# Design review of a minibinder against a Clostridiaceae DUF4364 protein

The target was a DUF4364 domain-containing protein from Clostridiaceae: MYRDTTELAENKLLILYILNKIDASITNSYLTQIVLENNLINYFSLQQYISELIESGFIDLTKEINRQLLKITLKGKRTLDFFIDRIPENKTKIIDAYLLEKEIEVQYEYIPRAKFENIGNDYFVDIKLLENDKIIFDLRLRTNSLENANTICENWEKKYSHYYDTILKTLTKEI

The starting design was a 65-residue minibinder with two helices: MSRSIEEQLEAAREALSDKLEELMDFAENNDIGSEVNRELYDIAWKIFIAAMSVQRIIRELRRER

This is the structural model for those sequences.
């Protein structure tokens, strides 16, 4: 039974509080774990609230092949900041303690980016890897070939984790 | 048209959201005294709750289709 419209609003703000505190893209599964382990919102209500927050533009949804990533939007942050005092302090204290004490690994989203530009007779290829919206790999290459520029971009987007792992292992390997 | 019920409710939700943003803008850009600011804050909170309530009603109507 839907019992209290104030409780509805408070629970939605609580979800935004969690996402803002983590300040990264996370999976629905990880958000659900935080909420359920602390007995804050039941599972079915939580999924409904997440869907509604996405629909109204408070949460941004990024789809991967086998998972969905959630991140608070600027609209969500503004609304949260404006109404932060409406969230029961005992609940925000629970969340703050949970995130600090657990030292929980944030669920990581990896997004490859690749593009190139033509400058004179050269093509400059930029390939990047983002982890939770932060650049963790950034490489700029020069090539004289449009075909090479396209191949590099396609290979990075298709096989980025293999190439990234190989480069990292090679560069960190001690002789 | 019959889909206008859902569309009317969406328009109402958007209007509430727009008015909320206007009040937030006003409160953030003006200092008209702590008691008046608190009253504006309380009004904005009620508008936020109303917008969330309309959104839930729209979702319930969609589920019954």
């Amino acid at each position: 039974m839907y019992r209290d419209t104030t409780e509805l609003a408070e629970n939605k703000l609580l979800i935004l509080y969690i996402l803002n505190k983590i300040d990264a893209s996370i999976t629905n599964s990880y958000l659900t774990q935080i909420v359920l382990e602390n007995n804050l919102i039941n599972y079915f209500s939580l999924q409904q609230y997440i869907s509604e927050l996405i629909e109204s533009g408070f949460i941004d949804l990024t789809k991967e092949i086998n998972r969905q990533l959630l991140k608070i939007t600027l609209k969500g942050k503004r609304t949260l900041d404006f109404f932060i005092d409406r969230i029961p302090e005992n609940k925000t204290k629970i969340i703050d303690a949970y995130l600090l004490e657990k030292e929980i690994e944030v669920q990581y989203e990896y997004i490859p980016r690749a593009k190139f530009e033509n400058i004179g007779n050269d093509y400059f290829v930029d390939i990047k890897l983002l982890e939770n919206d932060k650049i963790i790999f950034d490489l700029r290459l020069r090539t004289n070939s449009l075909e090479n520029a396209n191949t590099i971009c396609e290979n990075w987007e298709k096989k980025y984790s293999h190439y990234y792992d190989t480069i990292l292992k090679t560069l960190t390997k001690e002789i | 048209m019959s889909r206008s019920i859902e569309e009317q409710l969406e328009a109402a939700r958007e209007a509430l959201s727009d008015k909320l943003e206007e009040l937030m803008d006003f409160a953030e850009n003006n200092d008209i005294g702590s008691e008046v600011n608190r009253e504006l804050y309380d009004i904005a909170w009620k508008i936020f709750i109303a917008a969330m309530s309309v959104q839930r009603i729209i979702r319930e109507l969609r589920r019954e289709r």

The site was mostly helical. The target's Ala9, Leu13, Thr79, Phe82 and Phe83 formed a largely nonpolar patch, flanked by Arg78 and Arg86, while Lys12, Gln48, Glu52, Glu55 and Ser56 made a polar region. All structures and binding outcomes here were computed, not measured. Each candidate was made from and compared with the parent sequence, the best design up to that point.

Candidate 1. R56H and R59K changed two arginines on the binder's second helix, one touching target Leu8, the other forming salt bridges with Glu52 and Glu55. According to the prediction, the pair made the binder better at holding the target, and it was carried forward. His56 kept Leu8 and added a hydrogen bond to target Glu52, while Lys59 retained only the Glu55 bridge. The histidine may have suited this boundary between nonpolar and acidic surface.

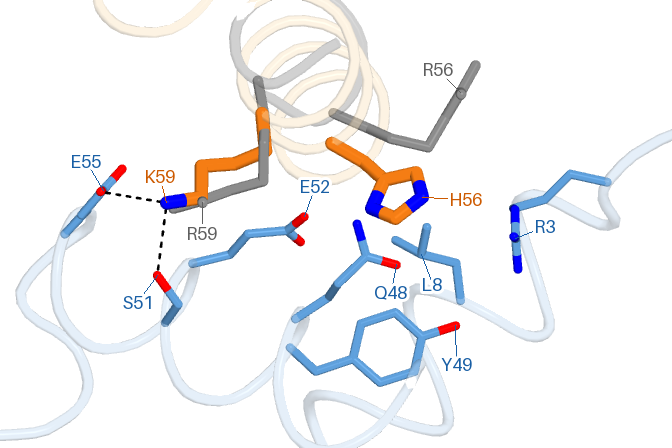
R56H and R59K near target Leu8, Glu52 and Glu55, with old side chains gray, new ones orange and target residues blue. These views use one predicted model apiece and draw its polar contacts as dashes; the text follows the consensus of the predictions, so the two can differ.

Candidate 2. M24I and E28W replaced first-helix contacts with target Arg78, I49W replaced a contact with Thr5, Thr6 and Ala9, and K59R changed the lysine paired with Glu55. The set was likely a large setback. Binder Ile24 and Trp28 both missed Arg78, and Trp49 lost Ala9. These losses plausibly outweighed new bonds to target Lys75.

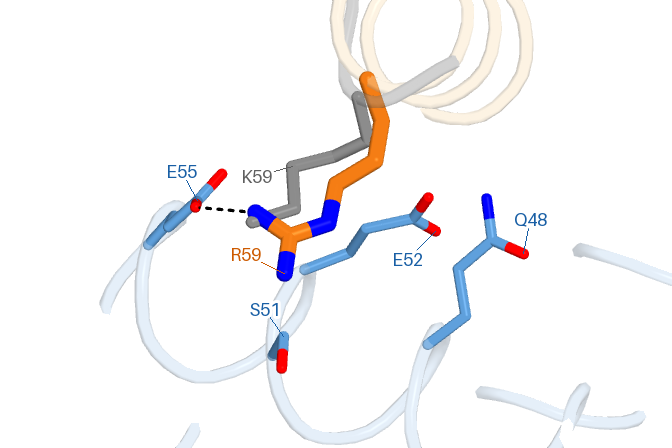
K59R near target Ser51, Glu52 and Glu55.

Candidate 3. A27Q and Y41H altered neighbors of target Phe82, the tyrosine also reaching Phe83 and Arg86, and M52Q altered a contact with Lys12 and Phe58. Carrying these, the binder was predicted to bind better, and it became the parent sequence. His41 added a hydrogen bond to the backbone of target Phe82, and Gln52 hydrogen-bonded to Lys12 while leaving Phe58. Either polar contact could have helped.

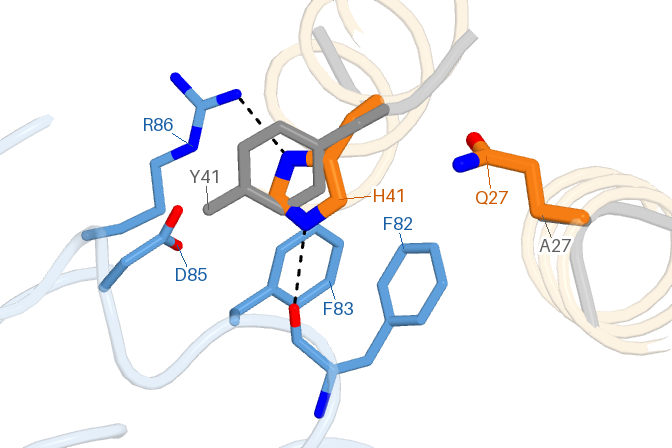
Y41H and A27Q near target Phe82, Phe83 and Arg86.

Candidate 4. M24E and D25Y changed two partners of target Arg78, and F48Y changed the ring lying against Ala9, Leu13, Thr79 and Phe83. The short version: likely much worse binding. Binder Glu24 kept only Phe82, and Tyr25 made no lasting contact. Tyr48 kept its neighbors but brought a hydroxyl to a nonpolar patch, which may have compounded the lost Arg78 contacts.

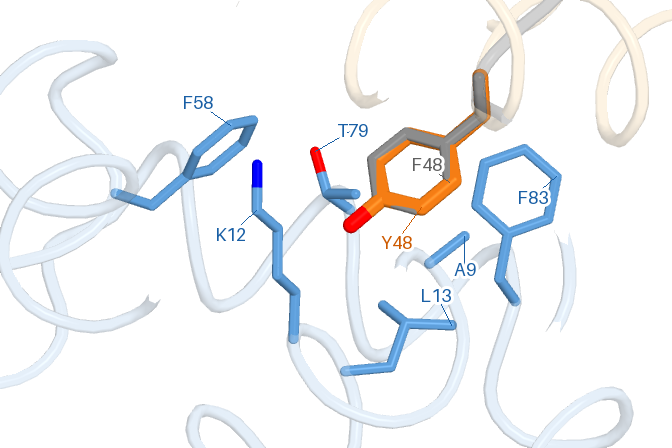
F48Y among target Ala9, Leu13, Thr79 and Phe83.

Candidate 5. L20M changed a contact with target Phe83, D25E the salt bridge to Arg78, and H41Q the histidine beside Phe82, Phe83 and Arg86. These mutations were expected to lower affinity. Most contacts survived, although Gln41 no longer lay against target Arg86. Three more flexible side chains may have cost more to hold in place.

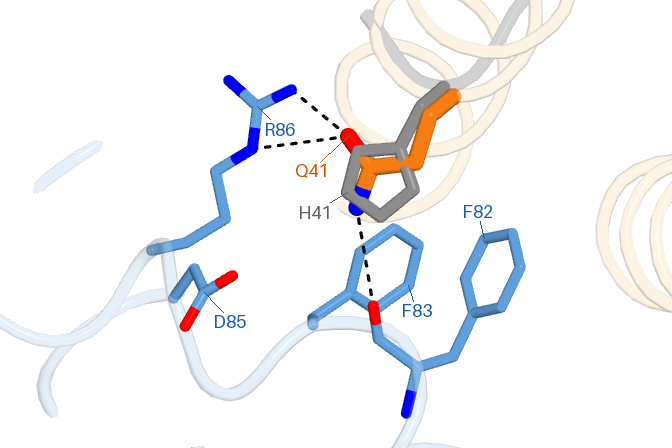
H41Q near target Phe82, Phe83 and Arg86.

Candidate 6. W45I replaced the tryptophan spanning target Ala9, Glu10, Leu13, Phe83 and Arg86, and Q55R replaced a hydrogen-bonding partner of Glu52 and Ser56. According to the prediction, the binder became far worse at holding the target. Ile45 reached only Phe83 and Arg86. A new salt bridge from binder Arg55 to target Glu55 apparently could not replace the broad ring's coverage.

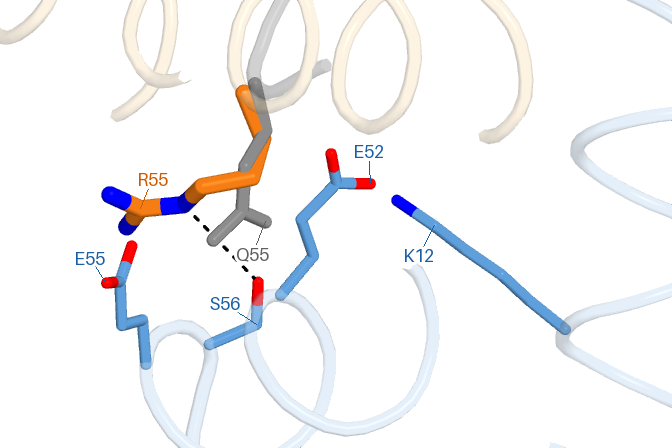
Q55R near target Glu52, Glu55 and Ser56.

Candidate 7. A44V and F48W enlarged two binder residues touching target Phe83, the second also contacting Ala9, Leu13 and Thr79. The pair was likely a wash and was not kept. Val44 added target Phe82, and Trp48 traded Ala9 for Phe58. The patch seemed to accept a larger aromatic without rewarding it.

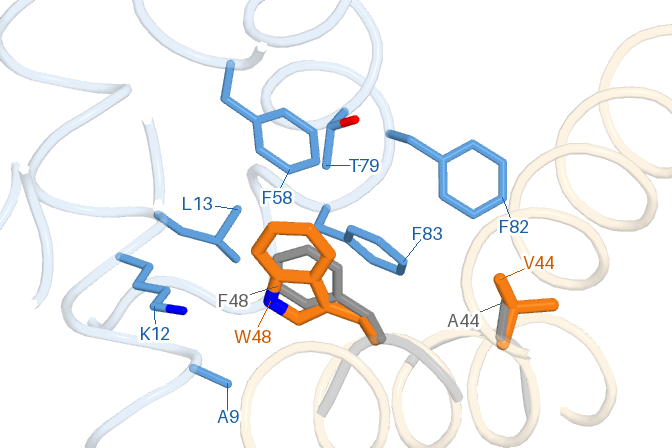
F48W and A44V near target Leu13, Phe58, Phe82 and Phe83.

Candidate 8. R13K and G33D changed binder residues without stable target contacts, Q27I changed a neighbor of target Phe82, and K59S removed the lysine bonded to Ser51 and Glu55. Carrying all four, the binder was predicted to bind better, and it became the parent sequence. Ile27 stayed against Phe82, Ser59 hydrogen-bonded to target Glu52, Lys13 grazed Ser56, and Asp33 remained clear. A nonpolar partner for Phe82 and a short hydrogen-bond donor were plausible contributors, but neither was isolated.

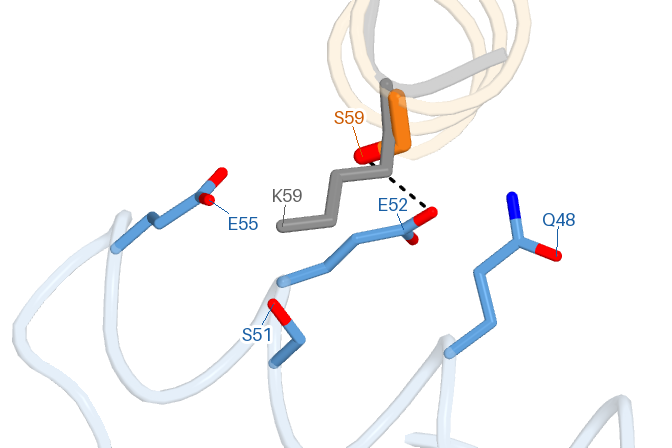
K59S near target Ser51, Glu52 and Glu55.

Candidate 9. E28D and R62I altered salt bridges to target Arg78 and Glu55, while F48N and I49T made two nonpolar contacts around Ala9 polar. In short, binding was likely worse. Asp28 kept its bridge, but Asn48 reached only target Phe83, Thr49 lost Thr6, and Ile62 lost contact. Uncovering the nonpolar patch probably contributed.

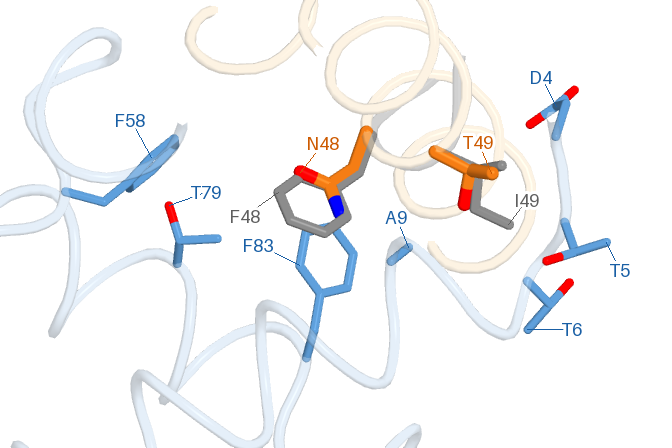
F48N and I49T near target Thr5, Ala9 and Phe83.

Candidate 10. E21P changed a first-helix residue grazing target Lys75 and Arg78, F48Y the ring against Leu13, S59E the partner of Glu52, and R63Q the partner of Gln48. The set was expected to lower affinity. Tyr48 and Gln63 preserved their contacts, but binder Glu59 sat close to target Glu55. Charge repulsion, a helix-disrupting proline and the added hydroxyl were all possible causes.

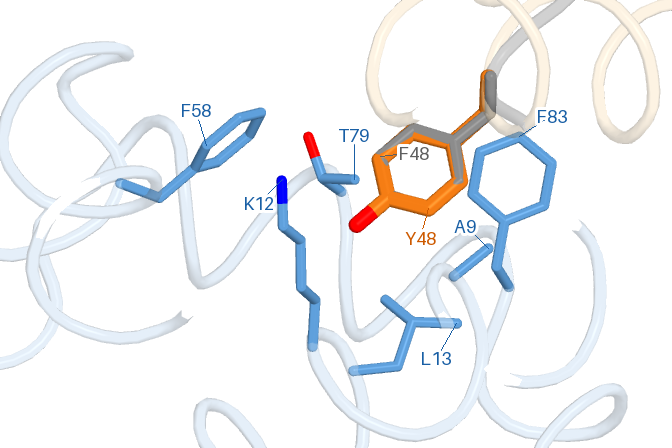
F48Y beside target Ala9, Leu13, Thr79 and Phe83.

Candidate 11. S34E changed a binder residue outside the interface, and D42N neutralized the aspartate paired with target Arg86. According to the prediction, the binder was no better or worse at holding the target, so the parent sequence stayed. Asn42 hydrogen-bonded to Arg86, suggesting that a neutral acceptor sufficed.

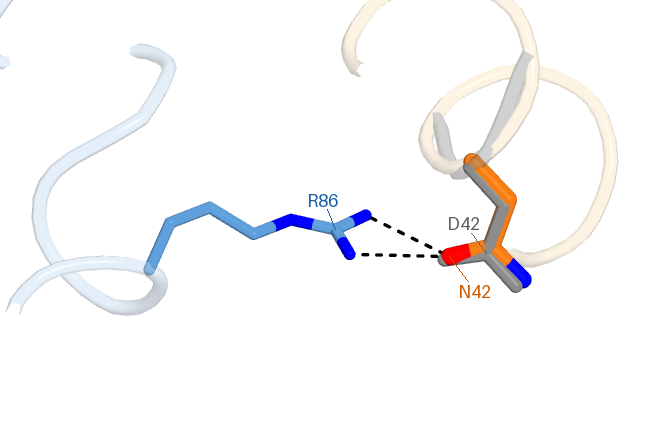
D42N beside target Arg86.

Candidate 12. D42N again changed the partner of target Arg86, and S53A changed a serine that brushed Thr5 and Leu8. This was likely a wash and was not kept. Asn42 again made a hydrogen bond, and Ala53 rested against target Thr5, probably too small a contact to matter.

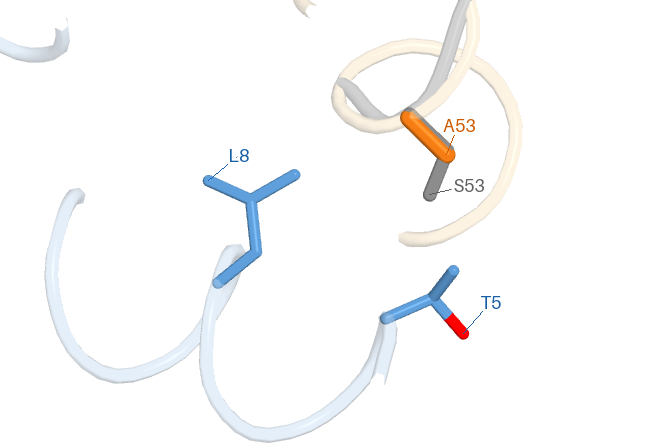
S53A near target Thr5 and Leu8.

Candidate 13. M1G and D31E changed binder loop residues that had no lasting target contacts. The candidate was predicted to bind like the parent sequence and was set aside. Neither new residue reached the target, consistent with that result.

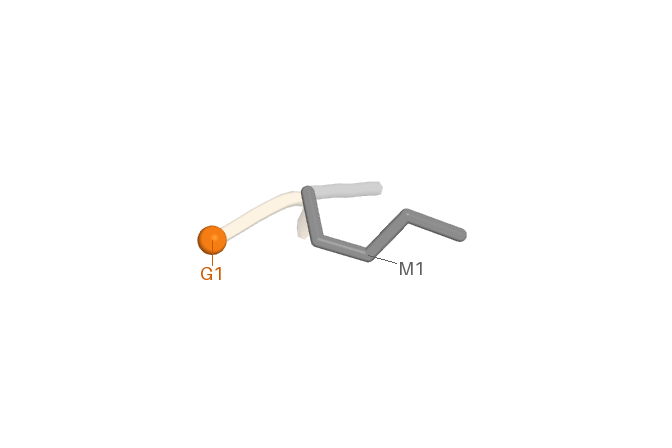
M1G, with no target residue close enough to draw.

Candidate 14. M24E changed the contact with target Arg78 and Phe82, A44L the contact with Phe83, Q52Y the partner of Lys12, and H56K the partner of Leu8, Gln48 and Glu52. The short version: likely far worse binding. The binder could not be placed reliably on the target, so contacts offered no explanation. Crowding by the larger side chains was one possibility.

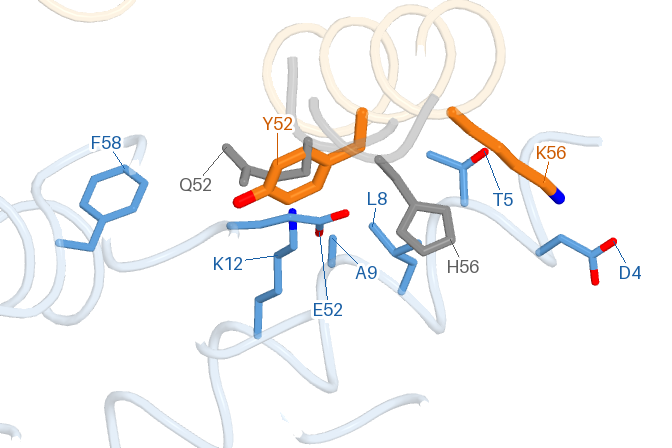
Q52Y and H56K near target Leu8, Lys12 and Glu52.

Candidate 15. S34E, outside the interface, and D42N, facing target Arg86, joined I49V, which shortened the contact with Thr5, Thr6 and Ala9. They were expected to leave affinity intact and were not retained. Val49 lost Thr6 but kept the other two, so a smaller nonpolar residue appeared adequate.

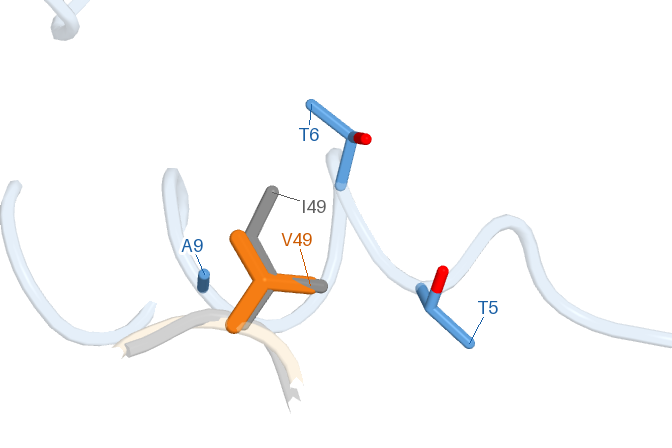
I49V near target Thr5, Thr6 and Ala9.

Candidate 16. A12L and D18K changed first-helix residues lacking stable target contacts. According to the prediction, the binder held the target about as well as before, and the parent sequence stayed. Both positions remained outside the interface, which probably explained their tolerance.

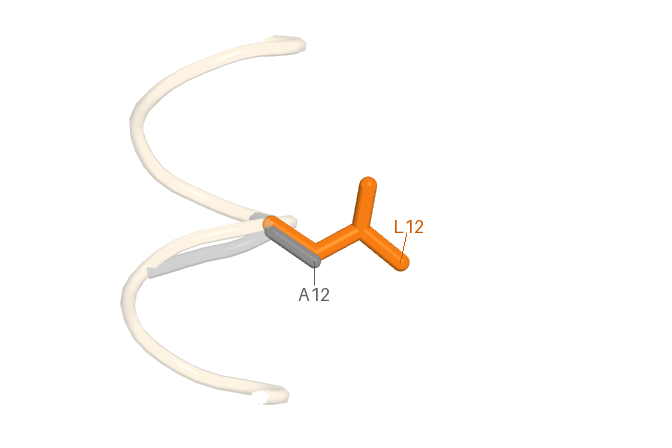
A12L, with no target residue close enough to draw.

Candidate 17. E10M and S34E changed one residue on each binder helix, neither in lasting contact with the target. The pair was likely a wash and was not kept. Met10 reached target Glu55, but an acidic side chain presumably offered methionine little.

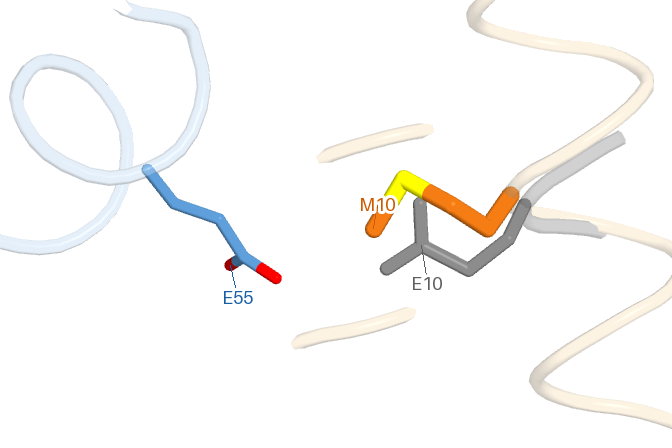
E10M beside target Glu55.

Candidate 18. L20F changed a contact with target Phe83, Q52M the hydrogen bond to Lys12, and E28L and E60D the salt bridges to Arg78 and Arg3. Carrying these, the binder was predicted to bind like the parent sequence, which was retained. Phe20 added target Thr79 and Phe82, and Met52 reached Phe58, while both bridges and the hydrogen bond disappeared. Nonpolar gains may have balanced polar losses.

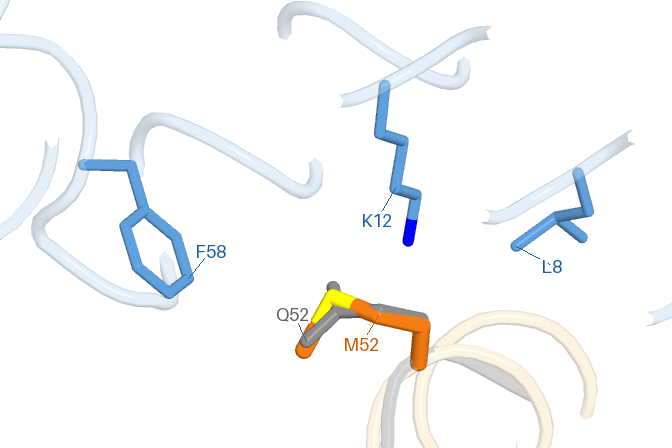
Q52M near target Leu8, Lys12 and Phe58.

The best design was candidate 8, which built on candidates 1 and 3 and was predicted to bind far better than the start, with a confidently modelled interface: MSRSIEEQLEAAKEALSDKLEELMDFIENNDIDSEVNRELHDIAWKIFIAAQSVQHIISELRRER

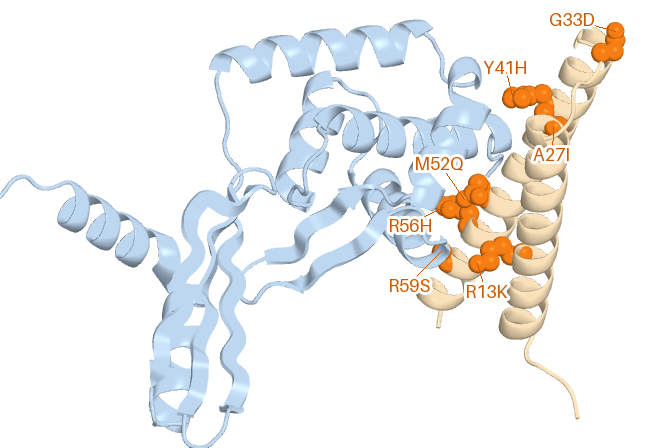
The final complex, with the target pale blue, the binder pale orange and side chains differing from the start as orange spheres.

The predictions favored broad aromatics on the target's nonpolar patch: binder Trp45, and phenylalanine or tryptophan at 48. They favored surrounding these with Leu20, Met24, Ile27, a small residue at 44 and isoleucine or valine at 49. At the edges they favored an acid at 25 for target Arg78, His41 for the Phe82 backbone, and aspartate or asparagine at 42 for Arg86. For the target's polar region, they favored hydrogen bonds from binder Gln52, Gln55, His56 and Ser59, with Arg62 opposite Glu55, although methionine was tolerated at 52.

The modelled results argued against shrinking Trp45, replacing Met24 with glutamate or isoleucine, putting tyrosine or asparagine at 48, putting tryptophan at 49, and placing an acid at 59. Each of these came with other mutations, so the warnings remained inferences. Changes confined to positions away from the interface brought no predicted benefit.